Biochemist: Which surface does this minibinder cover on its target, the replication protein from Pygoscelis antarcticus?

The target sequence is: MNEVLTDTPDILGVWKLPSNYQFFMCHIHHDHIDYLEDTLQEYEIGEYVIGAEITPSTGIHHFHFLVEMSKYDYAKYSKRVFIEKFKLRGRATKGAPRQYGKVKDIKSLDRAAAYTIKDGKIRTNMSQERISKLAELAYEKKTDDTLAKLIEYVDDNIKELLDYENEPMNYQKKLERIPILIIGWLRTNKKPLRASTIRYYSHQVLAYTKHTDLQYSDSEMYNIMFPHGI

The starting binder, 82 residues long, is: GLPPDEQLVASRRIMDRVDDLDGEFPDDLELQALQDVTMKAAADFNILKDKKASDAELEAQFQKLLAANEAYEKQLAKTLAQ

A model of the two together, with the target as the first chain:
Amino acid sequence: MNEVLTDTPDILGVWKLPSNYQFFMCHIHHDHIDYLEDTLQEYEIGEYVIGAEITPSTGIHHFHFLVEMSKYDYAKYSKRVFIEKFKLRGRATKGAPRQYGKVKDIKSLDRAAAYTIKDGKIRTNMSQERISKLAELAYEKKTDDTLAKLIEYVDDNIKELLDYENEPMNYQKKLERIPILIIGWLRTNKKPLRASTIRYYSHQVLAYTKHTDLQYSDSEMYNIMFPHGI
Amino acid sequence: GLPPDEQLVASRRIMDRVDDLDGEFPDDLELQALQDVTMKAAADFNILKDKKASDAELEAQFQKLLAANEAYEKQLAKTLAQ
Repeated sequence: MNEVLTDTPDILGVWKLPSNYQFFMCHIHHDHIDYLEDTLQEYEIGEYVIGAEITPSTGIHHFHFLVEMSKYDYAKYSKRVFIEKFKLRGRATKGAPRQYGKVKDIKSLDRAAAYTIKDGKIRTNMSQERISKLAELAYEKKTDDTLAKLIEYVDDNIKELLDYENEPMNYQKKLERIPILIIGWLRTNKKPLRASTIRYYSHQVLAYTKHTDLQYSDSEMYNIMFPHGI
Repeated sequence: GLPPDEQLVASRRIMDRVDDLDGEFPDDLELQALQDVTMKAAADFNILKDKKASDAELEAQFQKLLAANEAYEKQLAKTLAQ
């Protein structure tokens, strides 16, 4: 495995998948995971992660693979396993998606890895530290998608609470009511309750709320984010 | 022919080019089929090289790879001329 000083995670999509990593999927039943992993290790591979998934709407079993291996070894593996052993189709047809192949719509190594581990059913030779870092990235991506829905929920519900209080603008009460609404939303949507995440969401609500009388200015956001200066 | 080590380099260059263009022409089903044939022929050559097949066996498979690649490049040229 090469030293990869340039593989620092970047959620802005600055990195492309390095040519010595292959990111691919297959529609194979999970009972075969040992065979898939053992056969993969017959090639000259570095780090890898195999994620097992079930498509909820169809019940189809599939795997995603992120493997430090050459494209040449991938071609040999895919021919032996996907084509010859499991007789899979590598191209979509009318009414049927492809059953294996490279996944090319992921912009970076760390995003490909995070996508692979997202459901928690994995086989890997990566360290626990690396898996934990990738799990944080996967969680952050999911939180970004969630953020807009959460802000909308808080926007829809916060004014009724303020009218009930009938008090002048009190920032401590706003901060208290906002995280309480966020907790309620997170519980309803079966999302993790972490204090740092709830604080982050509270600040985002103050920054982006549609209620201009509640929205923090750039200066107010700076003050709560950097209370002691930069 | 080329010595086996130079055949391997050529096989890998063909794979690199064909793989780099994969997905660029989603509506060209003939090109996609030729890509698949070419990549499989290259994988077969590389497998024979790993098994230390005879020079005659390697040469025969290398010629199949070159023919597949020629067909791929002809179709690609038609596609690019559109």

Structural biologist: It covers a positively charged patch. A helical stretch of the target presents K71, K76 and K79 among the less polar Y72, A75 and I83, while a strand adds K102 and loops add R91 and K104. The binder meets these with its first two helices and the loop between them. Every structure and outcome here comes from a computed prediction of the interface, with nothing measured in a lab.

Biochemist: What does D50N do in the binder's second helix?

Structural biologist: That mutant ranks far lower. D50 forms a salt bridge with target K76, and with asparagine the binder has no reliable placement. The two side chains are similar in size, so the missing charge is the likely cause. The starting sequence remains the working design.

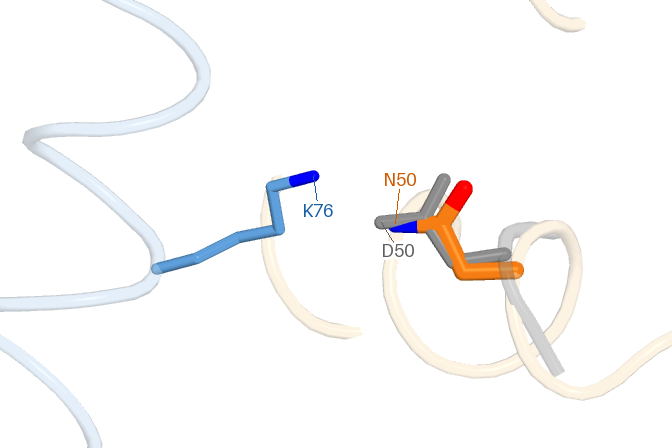
D50N near target K76, overlaid on the earlier pose, with the old side chain gray, the new one orange and the target's residues blue. Here and below, any dashes link polar atoms that lie close in one sampled model; the text follows the consensus of the predictions, so the two can differ.

Biochemist: And N46H, a turn back along that helix?

Structural biologist: It ranks higher and becomes the working design. Asparagine rests against target K76 alone, whereas histidine also reaches Y72, and binder A43 gains contact with target K79. The ring probably helps by spanning more of the target's helical face.

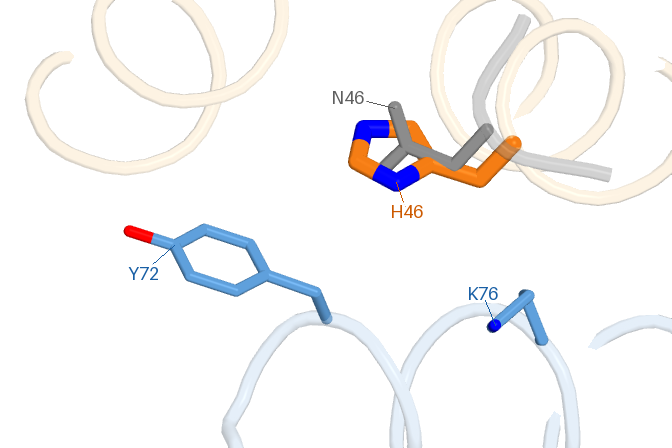
N46H with target Y72 and K76.

Biochemist: How does R12I fare in the first helix?

Structural biologist: It is expected to be a far weaker binder. R12 lies against target Y72, and with isoleucine no convincing complex emerges. A short, branched side chain may lack the reach or charge that suits arginine to an aromatic ring.

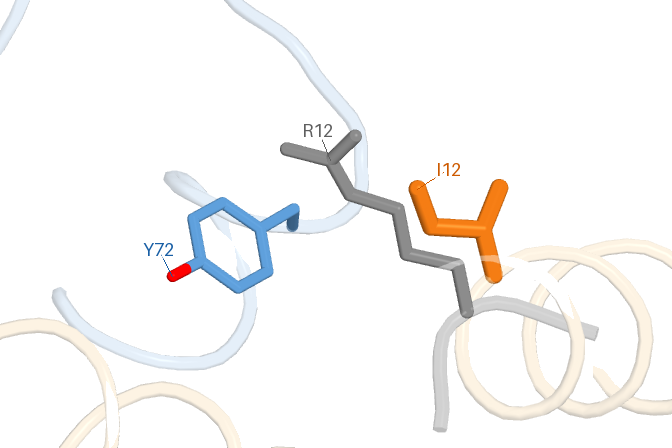
R12I beside target Y72.

Biochemist: What about two aromatic replacements, R12Y/D16F?

Structural biologist: The pair ranks far lower, and its position on the target is uncertain. Besides changing R12, it removes D16, which forms a salt bridge with target K71 and both touches and hydrogen-bonds to Y72. Phenylalanine cannot supply those polar interactions, though either replacement could be responsible.

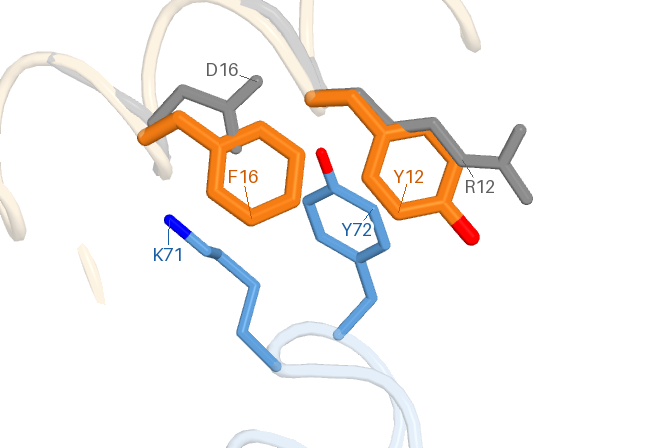
R12Y/D16F on the earlier pose, with target K71 and Y72.

Biochemist: What happens with M15F, on the same helix?

Structural biologist: The ranking is about the same, so M15 stays. Methionine touches target Y72, and phenylalanine extends that to K71 and A75. Elsewhere, binder K40 loses target I83 and binder A43 loses target K79, while binder D44 no longer sits near the like charge of target E84. The gains and losses may cancel.

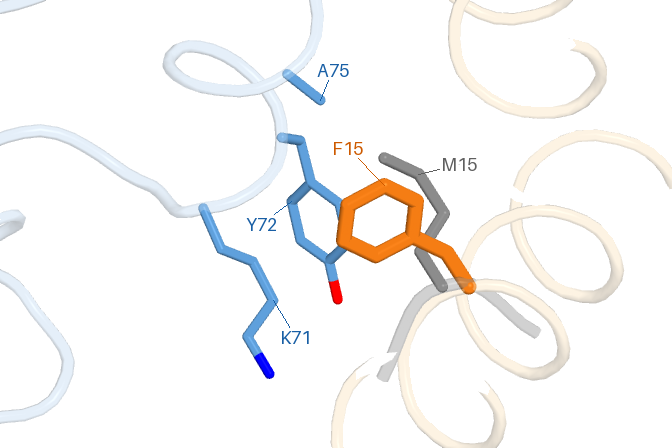
M15F with target K71, Y72 and A75.

Biochemist: And R12H?

Structural biologist: This one ranks lower. Histidine still meets target Y72, as arginine does, but binder D16 stops packing against that tyrosine. A shorter, mostly neutral side chain seems to support this cluster less well.

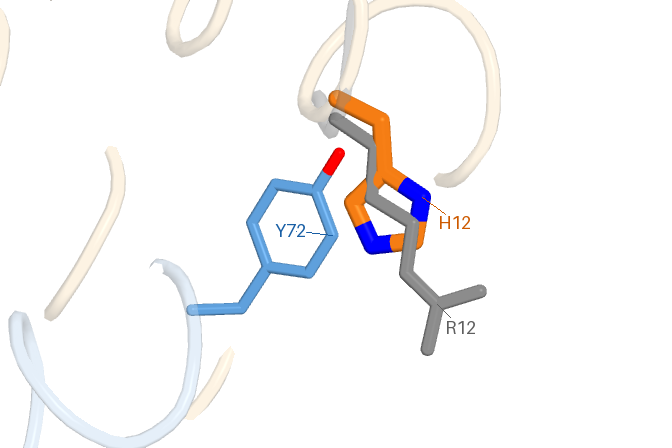
R12H beside target Y72.

Biochemist: How does R12K compare?

Structural biologist: It ranks about level with the working design, which keeps R12. Lysine preserves the contact with target Y72, and binder D22 gains packing against target K104. Set beside isoleucine and histidine, this suggests that position 12 needs a long, positive side chain.

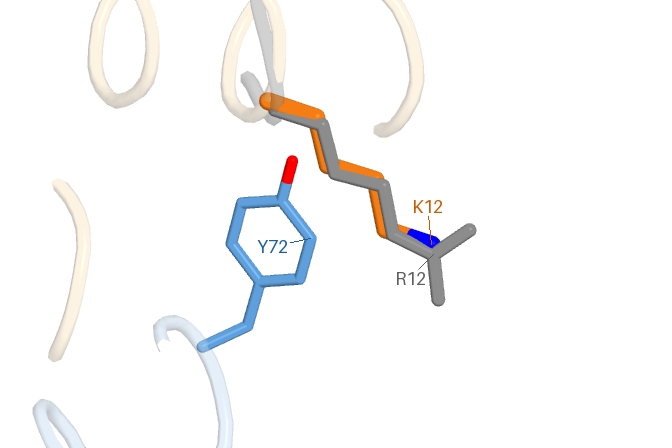
R12K beside target Y72.

Biochemist: Further along the first helix, what does D19V do?

Structural biologist: The mutant is expected to be a much weaker binder. D19 pairs with two target lysines, K71 and K102, and with valine the binder cannot be placed with confidence. A nonpolar side chain presumably leaves those charges less well compensated.

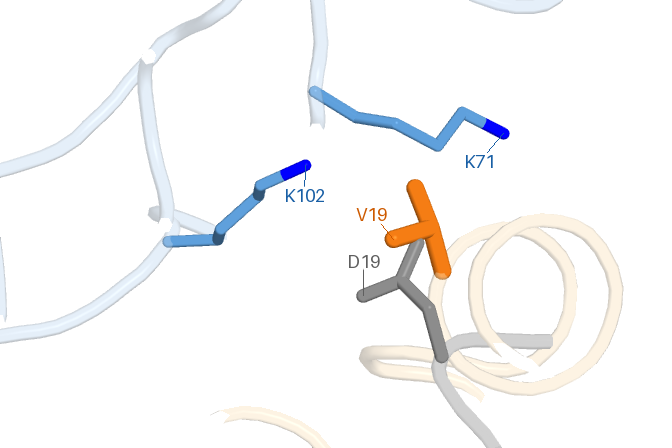
D19V with target K71 and K102.

Biochemist: What about M15W?

Structural biologist: It ranks far lower. Methionine's contact with target Y72 gives way to an uncertain arrangement of the whole complex. Since phenylalanine is tolerated, the larger double ring may simply exceed the available room.

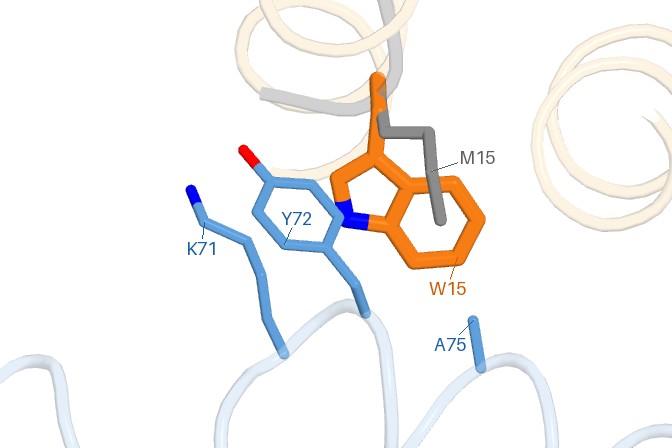
M15W with target K71, Y72 and A75.

Biochemist: And R12V/D22N, which changes both the first helix and the loop?

Structural biologist: That also ranks far lower, with no dependable binding geometry. Valine replaces the arginine lying on target Y72. Asparagine neutralizes D22, which has salt bridges to target R91 and K104 and a backbone hydrogen bond with K104. Both changes could hurt, and their effects cannot be separated.

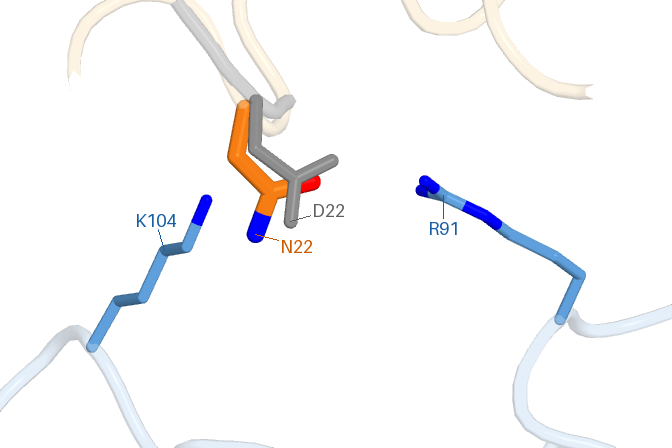
D22N on the earlier pose, with target R91 and K104.

Biochemist: In the second helix, what comes of K40W?

Structural biologist: It is expected to be a far stronger binder, and W40 joins H46 in the working design. Tryptophan lies against target K79 and I83, just as lysine does, while binder D44 loses its packing on K79. The partners alone don't explain the gain. Plausibly, the broad ring covers I83 and the hydrocarbon stem of K79 better, and removing a positive charge eases repulsion.

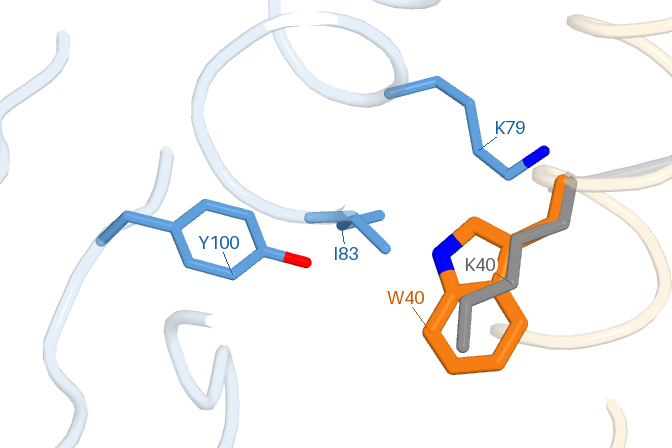
K40W with target K79, I83 and Y100.

Biochemist: How does M15K/I47H do on that background?

Structural biologist: It ranks far lower and finds no trustworthy fit. M15 against target Y72 and I47 against target K76 are both nonpolar side chains exchanged for polar ones, and lysine adds positive charge near a positive surface. Either replacement might account for the drop.

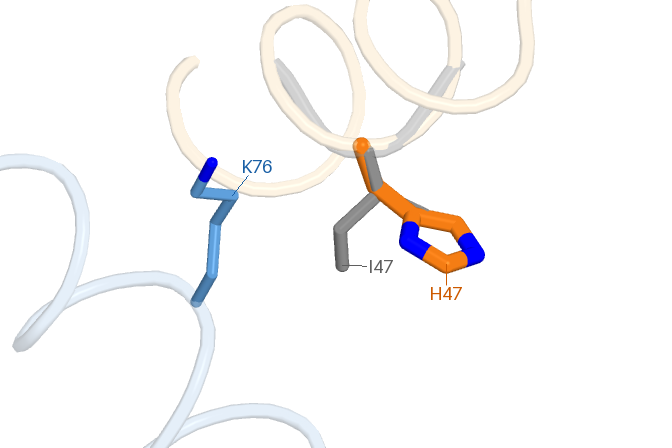
I47H on the earlier pose, with target K76.

Biochemist: What about Q35M/H46W, both in the second helix?

Structural biologist: This mutant ranks higher, so both replacements enter the working design. Position 35 only grazes target R91, before and after. W46 keeps histidine's contacts with target Y72 and K76 and adds A75. Binder I47 also reaches target R80, while binder D22 loses its salt bridge to target K104. Broader packing is a reasonable explanation, but neither replacement is tested alone.

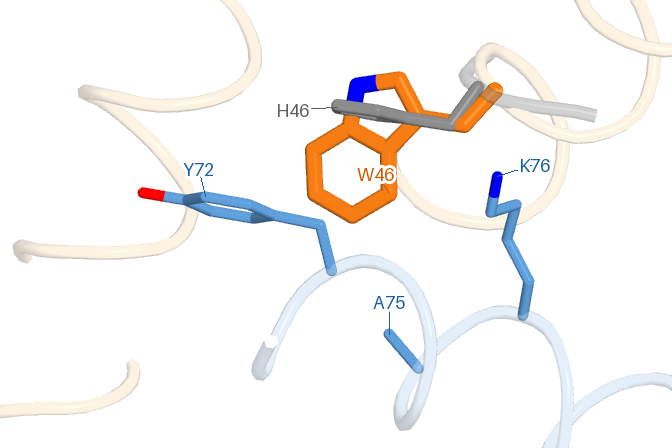
H46W with target Y72, A75 and K76.

Biochemist: And D22E in the loop?

Structural biologist: The ranking hardly moves, and D22 stays. Glutamate keeps the salt bridge to target R91 but loses the backbone hydrogen bond with K104, and binder D19 loses its bridge to target K102. Retaining the charge may be enough here.

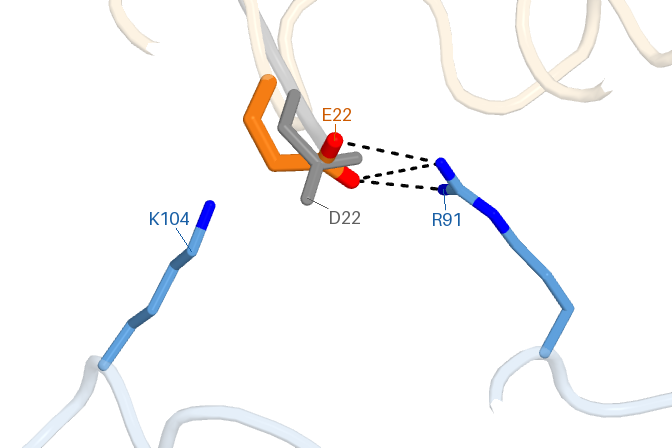
D22E with target R91 and K104.

Biochemist: What does R12Y/A43H do?

Structural biologist: It ranks far lower, leaving the working design unchanged. No clear docking arrangement is predicted. Binder A43 sits against target A75 and K79, where histidine may be too bulky, and tyrosine removes the positive charge beside target Y72. Without either single mutant, the cause remains open.

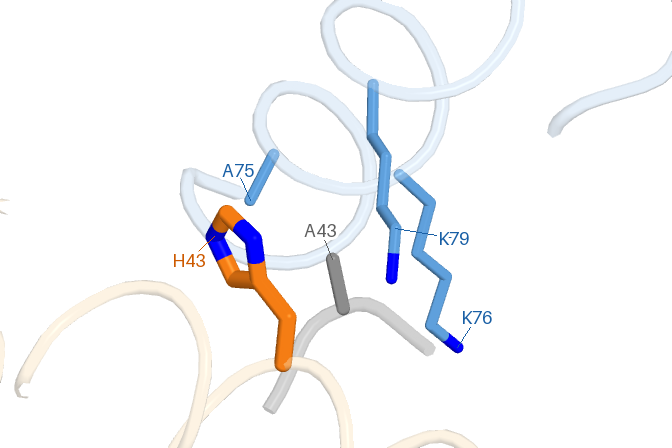
A43H on the earlier pose, with target A75, K76 and K79.

Biochemist: Which design is best overall?

Structural biologist: The one carrying Q35M/K40W/N46W relative to the start. It ranks far higher than the starting binder, and its interface is predicted with confidence.

Its sequence is: GLPPDEQLVASRRIMDRVDDLDGEFPDDLELQALMDVTMWAAADFWILKDKKASDAELEAQFQKLLAANEAYEKQLAKTLAQ

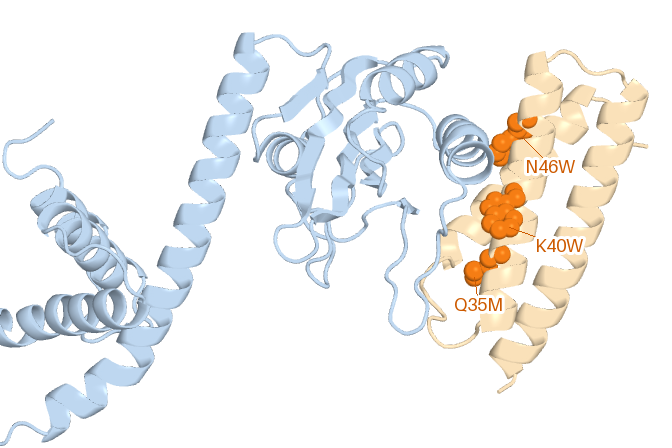
The whole final complex, with the target pale blue, the binder pale orange and the side chains that differ from the start as orange spheres.

Biochemist: So what does this target want from a binder?

Structural biologist: The predictions favor acidic side chains facing its positive charges, with large aromatics along its helical face. Binder D19, facing target K71 and K102, and D50, facing K76, have the clearest support among the acids. Binder D16, D22, D36 and D44 also form salt bridges, though their charges are never removed individually.

Tryptophan is favored at binder position 40, over target K79 and I83. A ring suits position 46, over target Y72 and K76: histidine helps alone, and tryptophan is favored together with M35. Beside target Y72, position 12 does best with arginine or lysine, and position 15 with methionine or phenylalanine.

The predictions argue against neutralizing binder D19 or D50, putting isoleucine or histidine at 12, or enlarging 15 to tryptophan. Keeping 43 small and 47 nonpolar also looks prudent, although that evidence comes only from paired replacements.